The binder covers a patch of the energy transducer TonB, from an unclassified Asticcacaulis, where a helical stretch offers hydrophobic side chains among arginines and lysines, next to the chain's C-terminal tail.

Target sequence: MKTCLSIATVMIMVTTVASAQDVKSEPRFKAPEPAQMLRLYPKEARKAGLGADVIIGCAWSEKGRLTCRVLRETPEGQGFGEATVKGFEAHGRALDVNTASAPDQEKKFRYRWTTK

Starting minibinder, 70 residues: MEVDMSDEEEDAFLEFIEENLEEDFERVYDELVASNPELADNYQLLFEIILAYLYLNYREEFEAWLRRRA

The two are predicted to dock like this:
Amino acid sequence: MKTCLSIATVMIMVTTVASAQDVKSEPRFKAPEPAQMLRLYPKEARKAGLGADVIIGCAWSEKGRLTCRVLRETPEGQGFGEATVKGFEAHGRALDVNTASAPDQEKKFRYRWTTK
Amino acid sequence: MEVDMSDEEEDAFLEFIEENLEEDFERVYDELVASNPELADNYQLLFEIILAYLYLNYREEFEAWLRRRA
């Protein structure tokens, strides 16, 4: 009975060691300003009074340039995904980019085109 | 507030804004939202108000820009 307690303690200690040493931090990000995004409001969607929820994934270069793709857009087919990518690529930035940042990382952004 | 532009004229005016009035668009946005915070979540209305303001205030410059492109 005395040896069973020691095994459980060792298993807990192992999980705490694995979490810290190889995790690279993300850079900070600057999102586009609201006015910059507003200029990109798709014309036909605007005239129809449509809003949207968009999720994009963005990779960053060493200089902080964002390269983005659409992950989800609701509604589809109204140009909001493309508009969101265009805005983030033109006006978004990764700041203080560390050359040791993990390769293949992608930051998800949710952008909401509101109409109340 | 409504501006009477054809689709073709509106497309040209949006291009004119992109080339010449980006800072003006952003300034008007900031002033409008500061004075009317409730508009921040109504992109359609914000866009239409800013568009009308810029058209009425920059119509002569826009027409000159169109002539240079002809």

All structures and effects on binding here are computed predictions, not measurements. Target residues are always marked as such; the rest are the binder's. The starting design is the first running best.

## Mutant 1

Problem: What do N42D, Q44K and Y53T do to binding?

Solution: Predicted binding barely changes, so the start stays. Loop residue D42 still touches target K116, K44 adds a hydrogen bond to target K47's backbone, and position 53 makes no steady contact. Salt bridges from E26 and E48 disappear, perhaps offsetting any gain.

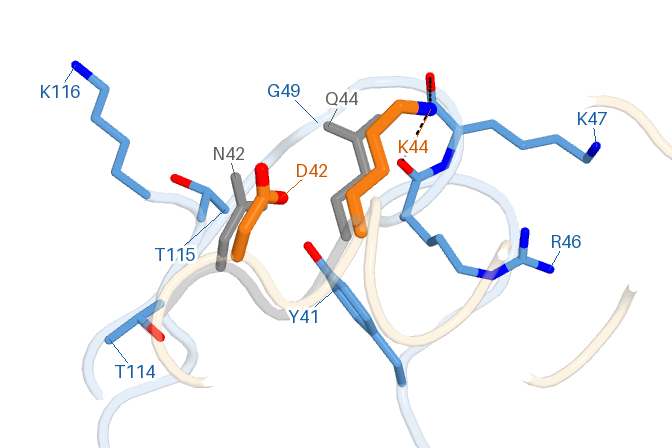
Q44K and N42D near target R46, K47 and K116, with old side chains gray, new ones orange and target residues blue. Each close-up shows one of several predicted models, with close polar atoms joined by dashes; only those that persist from model to model count as bonds in the text.

## Mutant 2

Problem: Would E26D and N42Y hurt binding?

Solution: Yes, they are predicted to hurt badly. In helix 1, D26 keeps the salt bridge to target R39, but bulky Y42 only grazes target K116. The binder shifts, and D41 and Y43 lose hydrogen bonds.

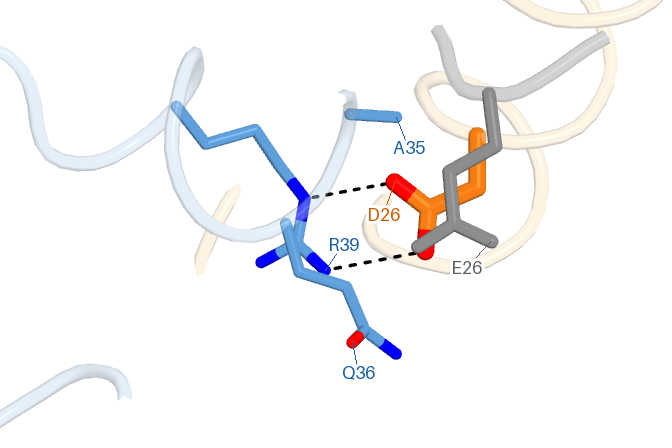
E26D beside target A35 and R39.

## Mutant 3

Problem: After N42H and E48Q, does binding go down?

Solution: Yes, predicted binding falls sharply. H42 gains a backbone hydrogen bond with target K116, but neutralizing position 48 in helix 3 removes its salt bridge to target R46, and F47 loses target Y41.

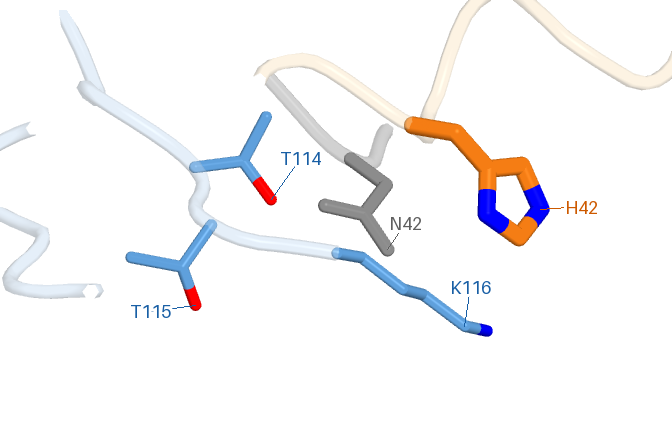
N42H beside target T114, T115 and K116.

## Mutant 4

Problem: How do E10Q and F47W affect binding?

Solution: They greatly impair predicted binding. In helix 1, Q10 trades salt bridges with target R46 and K47 for a hydrogen bond. In helix 3, the larger W47 bonds to target L38's backbone but loses packing against target R39 and Y41.

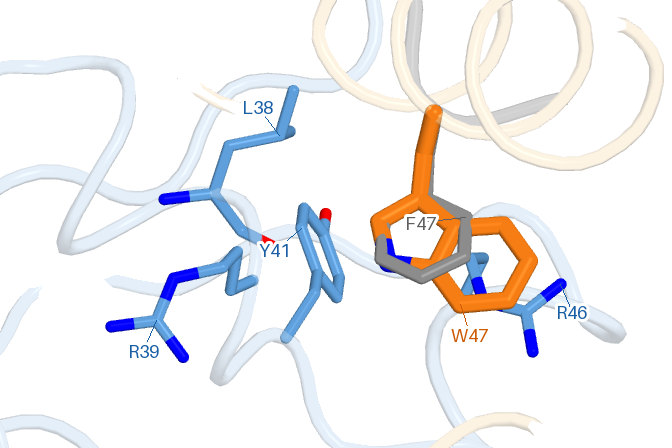
F47W among target L38, R39, Y41 and R46.

## Mutant 5

Problem: Would E10R and F47Y weaken the binder's hold?

Solution: Yes, a large loss is predicted. No reliable placement emerges, so contacts cannot explain it, though R10 plausibly repels target R46 and K47.

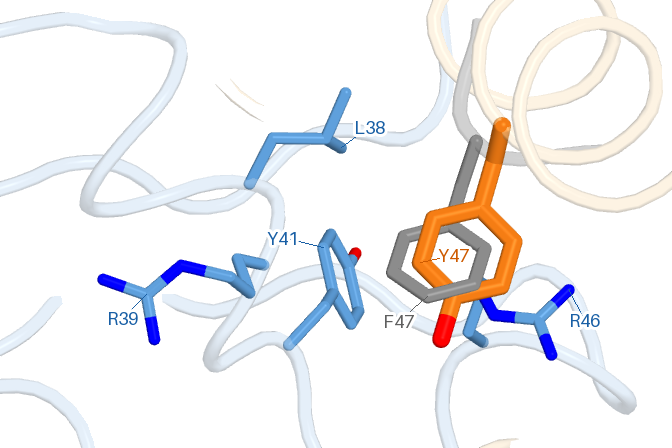
F47Y with target L38, R39, Y41 and R46.

## Mutant 6

Problem: Does binding drop after E10D and D41E?

Solution: Yes, modelled binding drops steeply. D10 keeps its salt bridges, while E41 in helix 2 loses a hydrogen bond to target T114. Both charges are preserved, so side-chain length may matter.

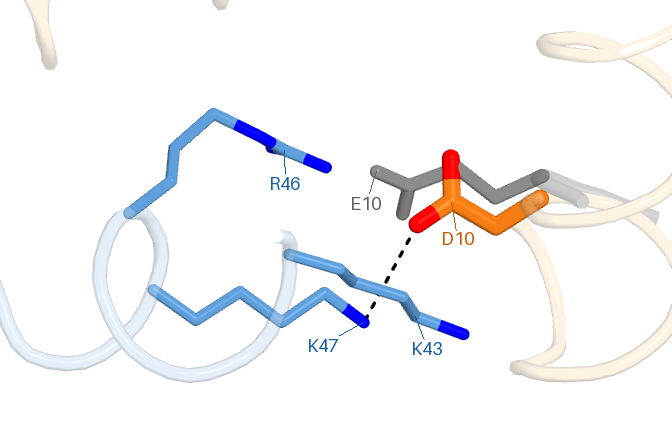
E10D near target K43, R46 and K47.

## Mutant 7

Problem: What effect do D7E, Q44Y and F47W have?

Solution: Predicted binding is much weaker. E7 in helix 1 still pairs with target K43 but nears the like-charged target E44. Y44 gives up the hydrogen bond to target R46's backbone, and W47 loses target Y41.

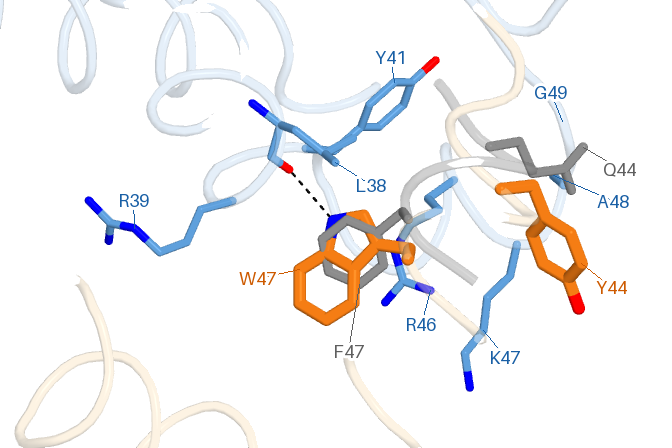
F47W and Q44Y around target L38, Y41 and R46.

## Mutant 8

Problem: Would Y29L, D41N and F47Y harm binding?

Solution: Yes, severe harm is predicted. L29 in helix 1 and Y47 keep their packing partners, but N41 loses the backbone bond with target K116, and E26 and Y43 also shed contacts.

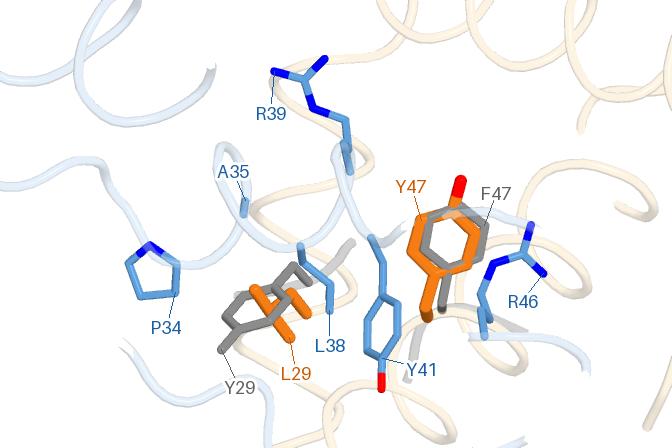
F47Y and Y29L near target P34, A35, L38 and R46.

## Mutant 9

Problem: With E26Q and D41R, does binding decline?

Solution: Yes, it is expected to decline. Neutral Q26 forfeits the salt bridge to target R39, and R41 loses the hydrogen bond to target T114. Both remove negative charge facing a positive surface.

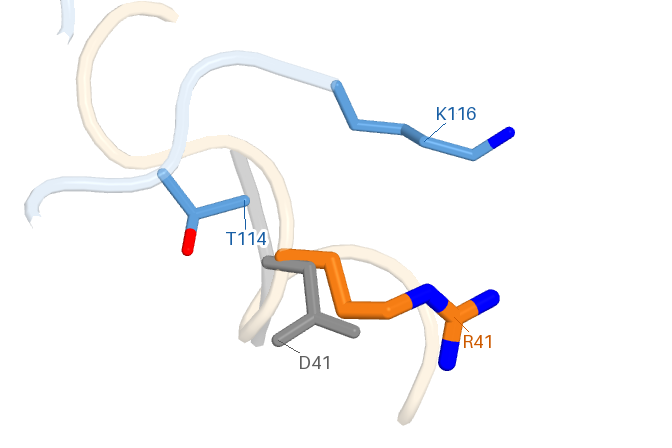
D41R beside target T114 and K116.

## Mutant 10

Problem: What do D11E and E38Q do to binding?

Solution: They strongly impair predicted binding. In helix 1, the longer E11 loses the salt bridge to target K43, and F47 loses target Y41. Position 38 in helix 2 makes no steady contact, but could contribute indirectly.

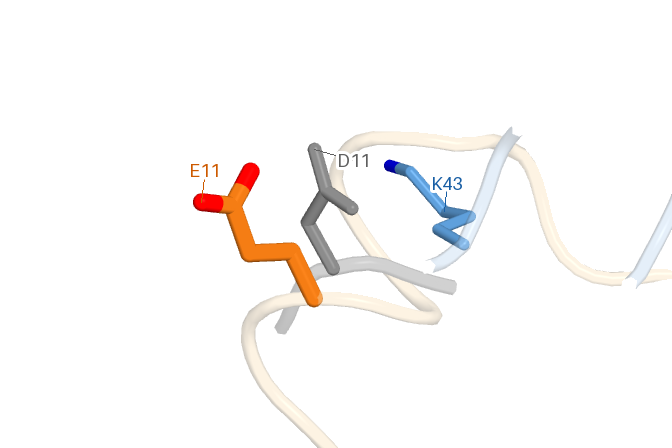
D11E beside target K43.

## Mutant 11

Problem: Would E26Q and Q44F loosen the complex?

Solution: Yes, the predicted loss is large. Q26 again loses its salt bridge, and F44 rests against target R46 without a hydrogen bond. F47 loses target R39 and Y41, suggesting that the new ring disturbs nearby packing.

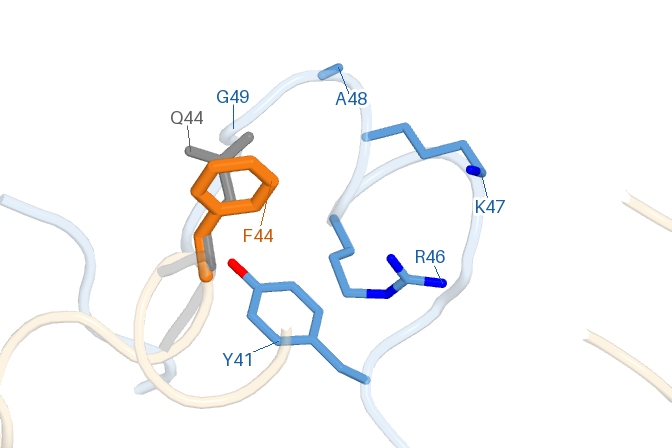
Q44F near target Y41, R46 and K47.

## Mutant 12

Problem: After E22D and Q44V, does binding fall?

Solution: No, predicted binding stays about level, and the start remains the running best. The shorter D22 in helix 1 touches target R39 without a salt bridge. V44 packs against target Y41 and R46, perhaps compensating for lost polar contacts.

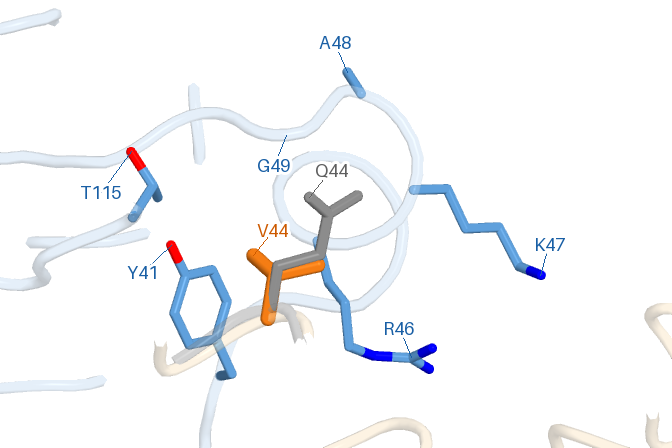
Q44V near target Y41 and R46.

## Mutant 13

Problem: How do E26D, N42D and L46T change binding?

Solution: They enhance predicted binding, and all three enter the running best. D26 still pairs with target R39, D42 touches target K116, and T46 in helix 3 meets target L38. These unchanged contacts do not explain the gain, though D42's charge may suit the nearby lysine.

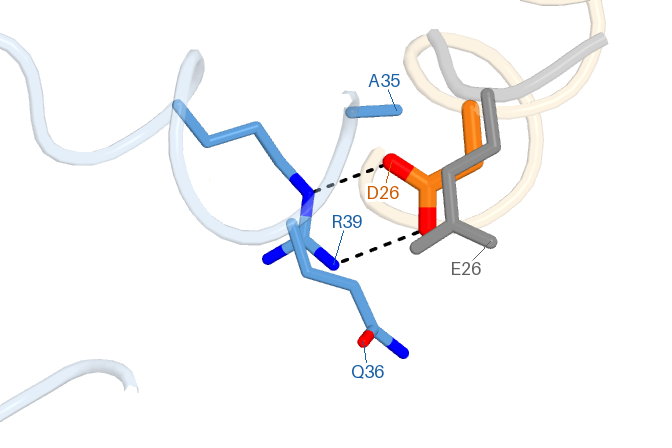
E26D near target A35, Q36 and R39.

## Mutant 14

Problem: Would F25L, F47Y and E48G hurt binding?

Solution: Yes, they are expected to hurt greatly. The binder's placement is uncertain, leaving its contacts unknown. The replacements alter both phenylalanines covering target L38 and R39, and swap a partner of target R46 for glycine, which tends to destabilize helices.

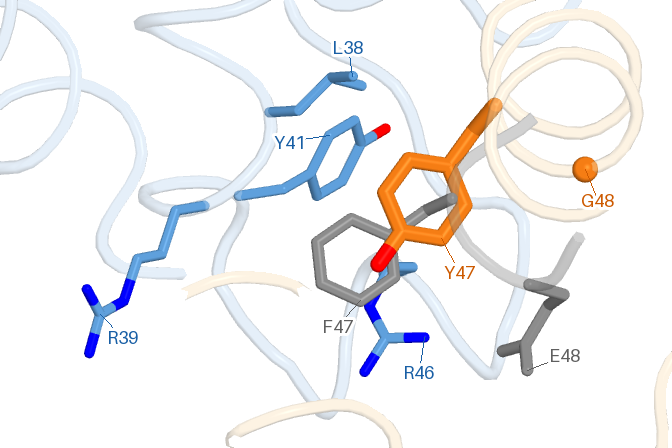
F47Y and E48G with target L38, R39 and R46.

## Mutant 15

Problem: Does binding go down after E22A and F25V?

Solution: Yes, predicted binding falls far. In helix 1, A22 cannot form a salt bridge with target R39, and the smaller V25 no longer reaches target L38. New contacts at positions 42 to 44 apparently fail to compensate.

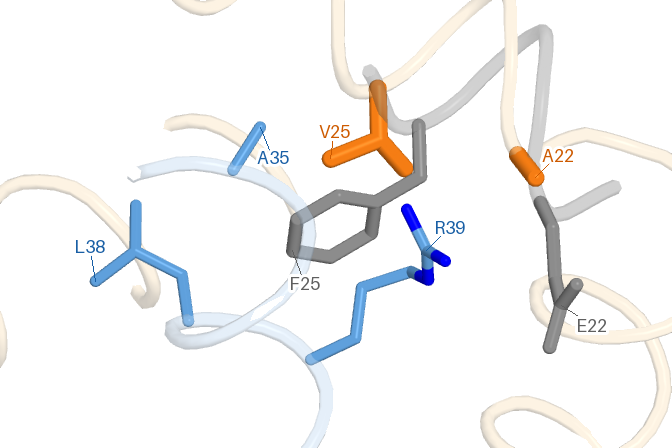
F25V and E22A near target A35, L38 and R39.

## Mutant 16

Problem: What effect do Y43G and Q44K have?

Solution: Predicted binding improves, and both join the running best. At the start of helix 3, G43 gives up the ring's extensive packing but keeps its backbone bond with target T114. K44 hydrogen-bonds to the backbone of target K47 instead of target R46, and D41, D42 and K44 all gain hydrogen bonds with target T115. Removing the ring may let the target's tail settle closer.

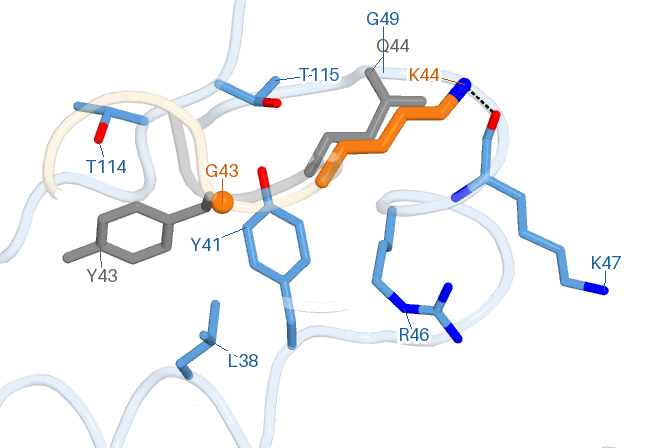
Y43G and Q44K near target R46, K47, T114 and T115.

## Mutant 17

Problem: Would L14Q and E22D weaken binding?

Solution: Yes, weaker binding is predicted, so neither is kept. Position 14 in helix 1 remains peripheral, while D22 loses the salt bridge to target R39. E18 takes over that pairing, but F47 loses target R39 and D41 loses its bond with target T115.

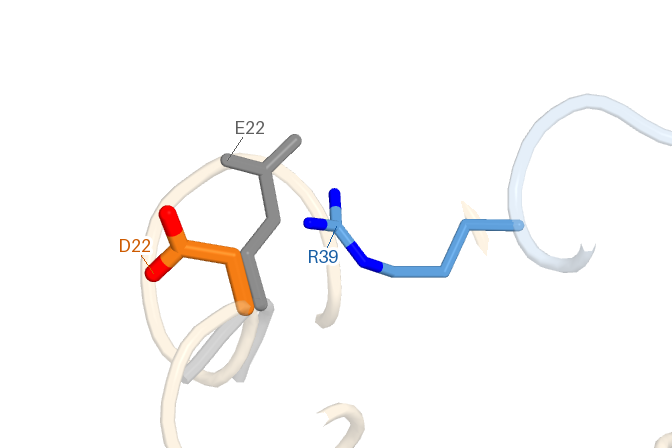
E22D beside target R39.

## What the target wants

The overall best is mutant 16, which carries E26D, N42D, Y43G, Q44K and L46T. It is predicted to bind far better than the start, with a confidently modelled interface.

Final sequence: MEVDMSDEEEDAFLEFIEENLEEDFDRVYDELVASNPELADDGKLTFEIILAYLYLNYREEFEAWLRRRA

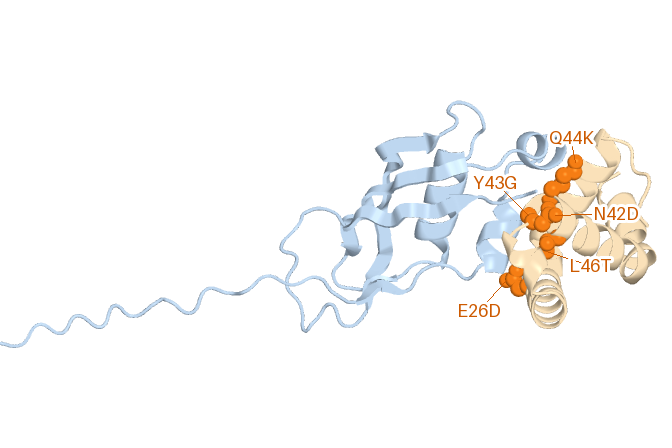
The final complex, with the target pale blue, the binder pale orange and side chains that differ from the start as orange spheres.

The predictions favor a hydrophobic center of F25, Y29 and F47 around target L38, joined by T46. Acidic side chains border it: E10 for target R46 and K47, D11 for target K43, and E22 and D26 for target R39. Along the target's tail, they favor aspartates at 41 and 42, followed by glycine and lysine, hydrogen-bonding to target T114 and T115.

No replacement is tested alone, so the cautions are inferences. The predictions disfavor tryptophan or tyrosine at 47, aromatic rings at 42 or 44, smaller side chains at 25, and removal of the acids at 10, 22, 26, 41 or 48. Even swaps between aspartate and glutamate need care, since reach appears to matter as well as charge.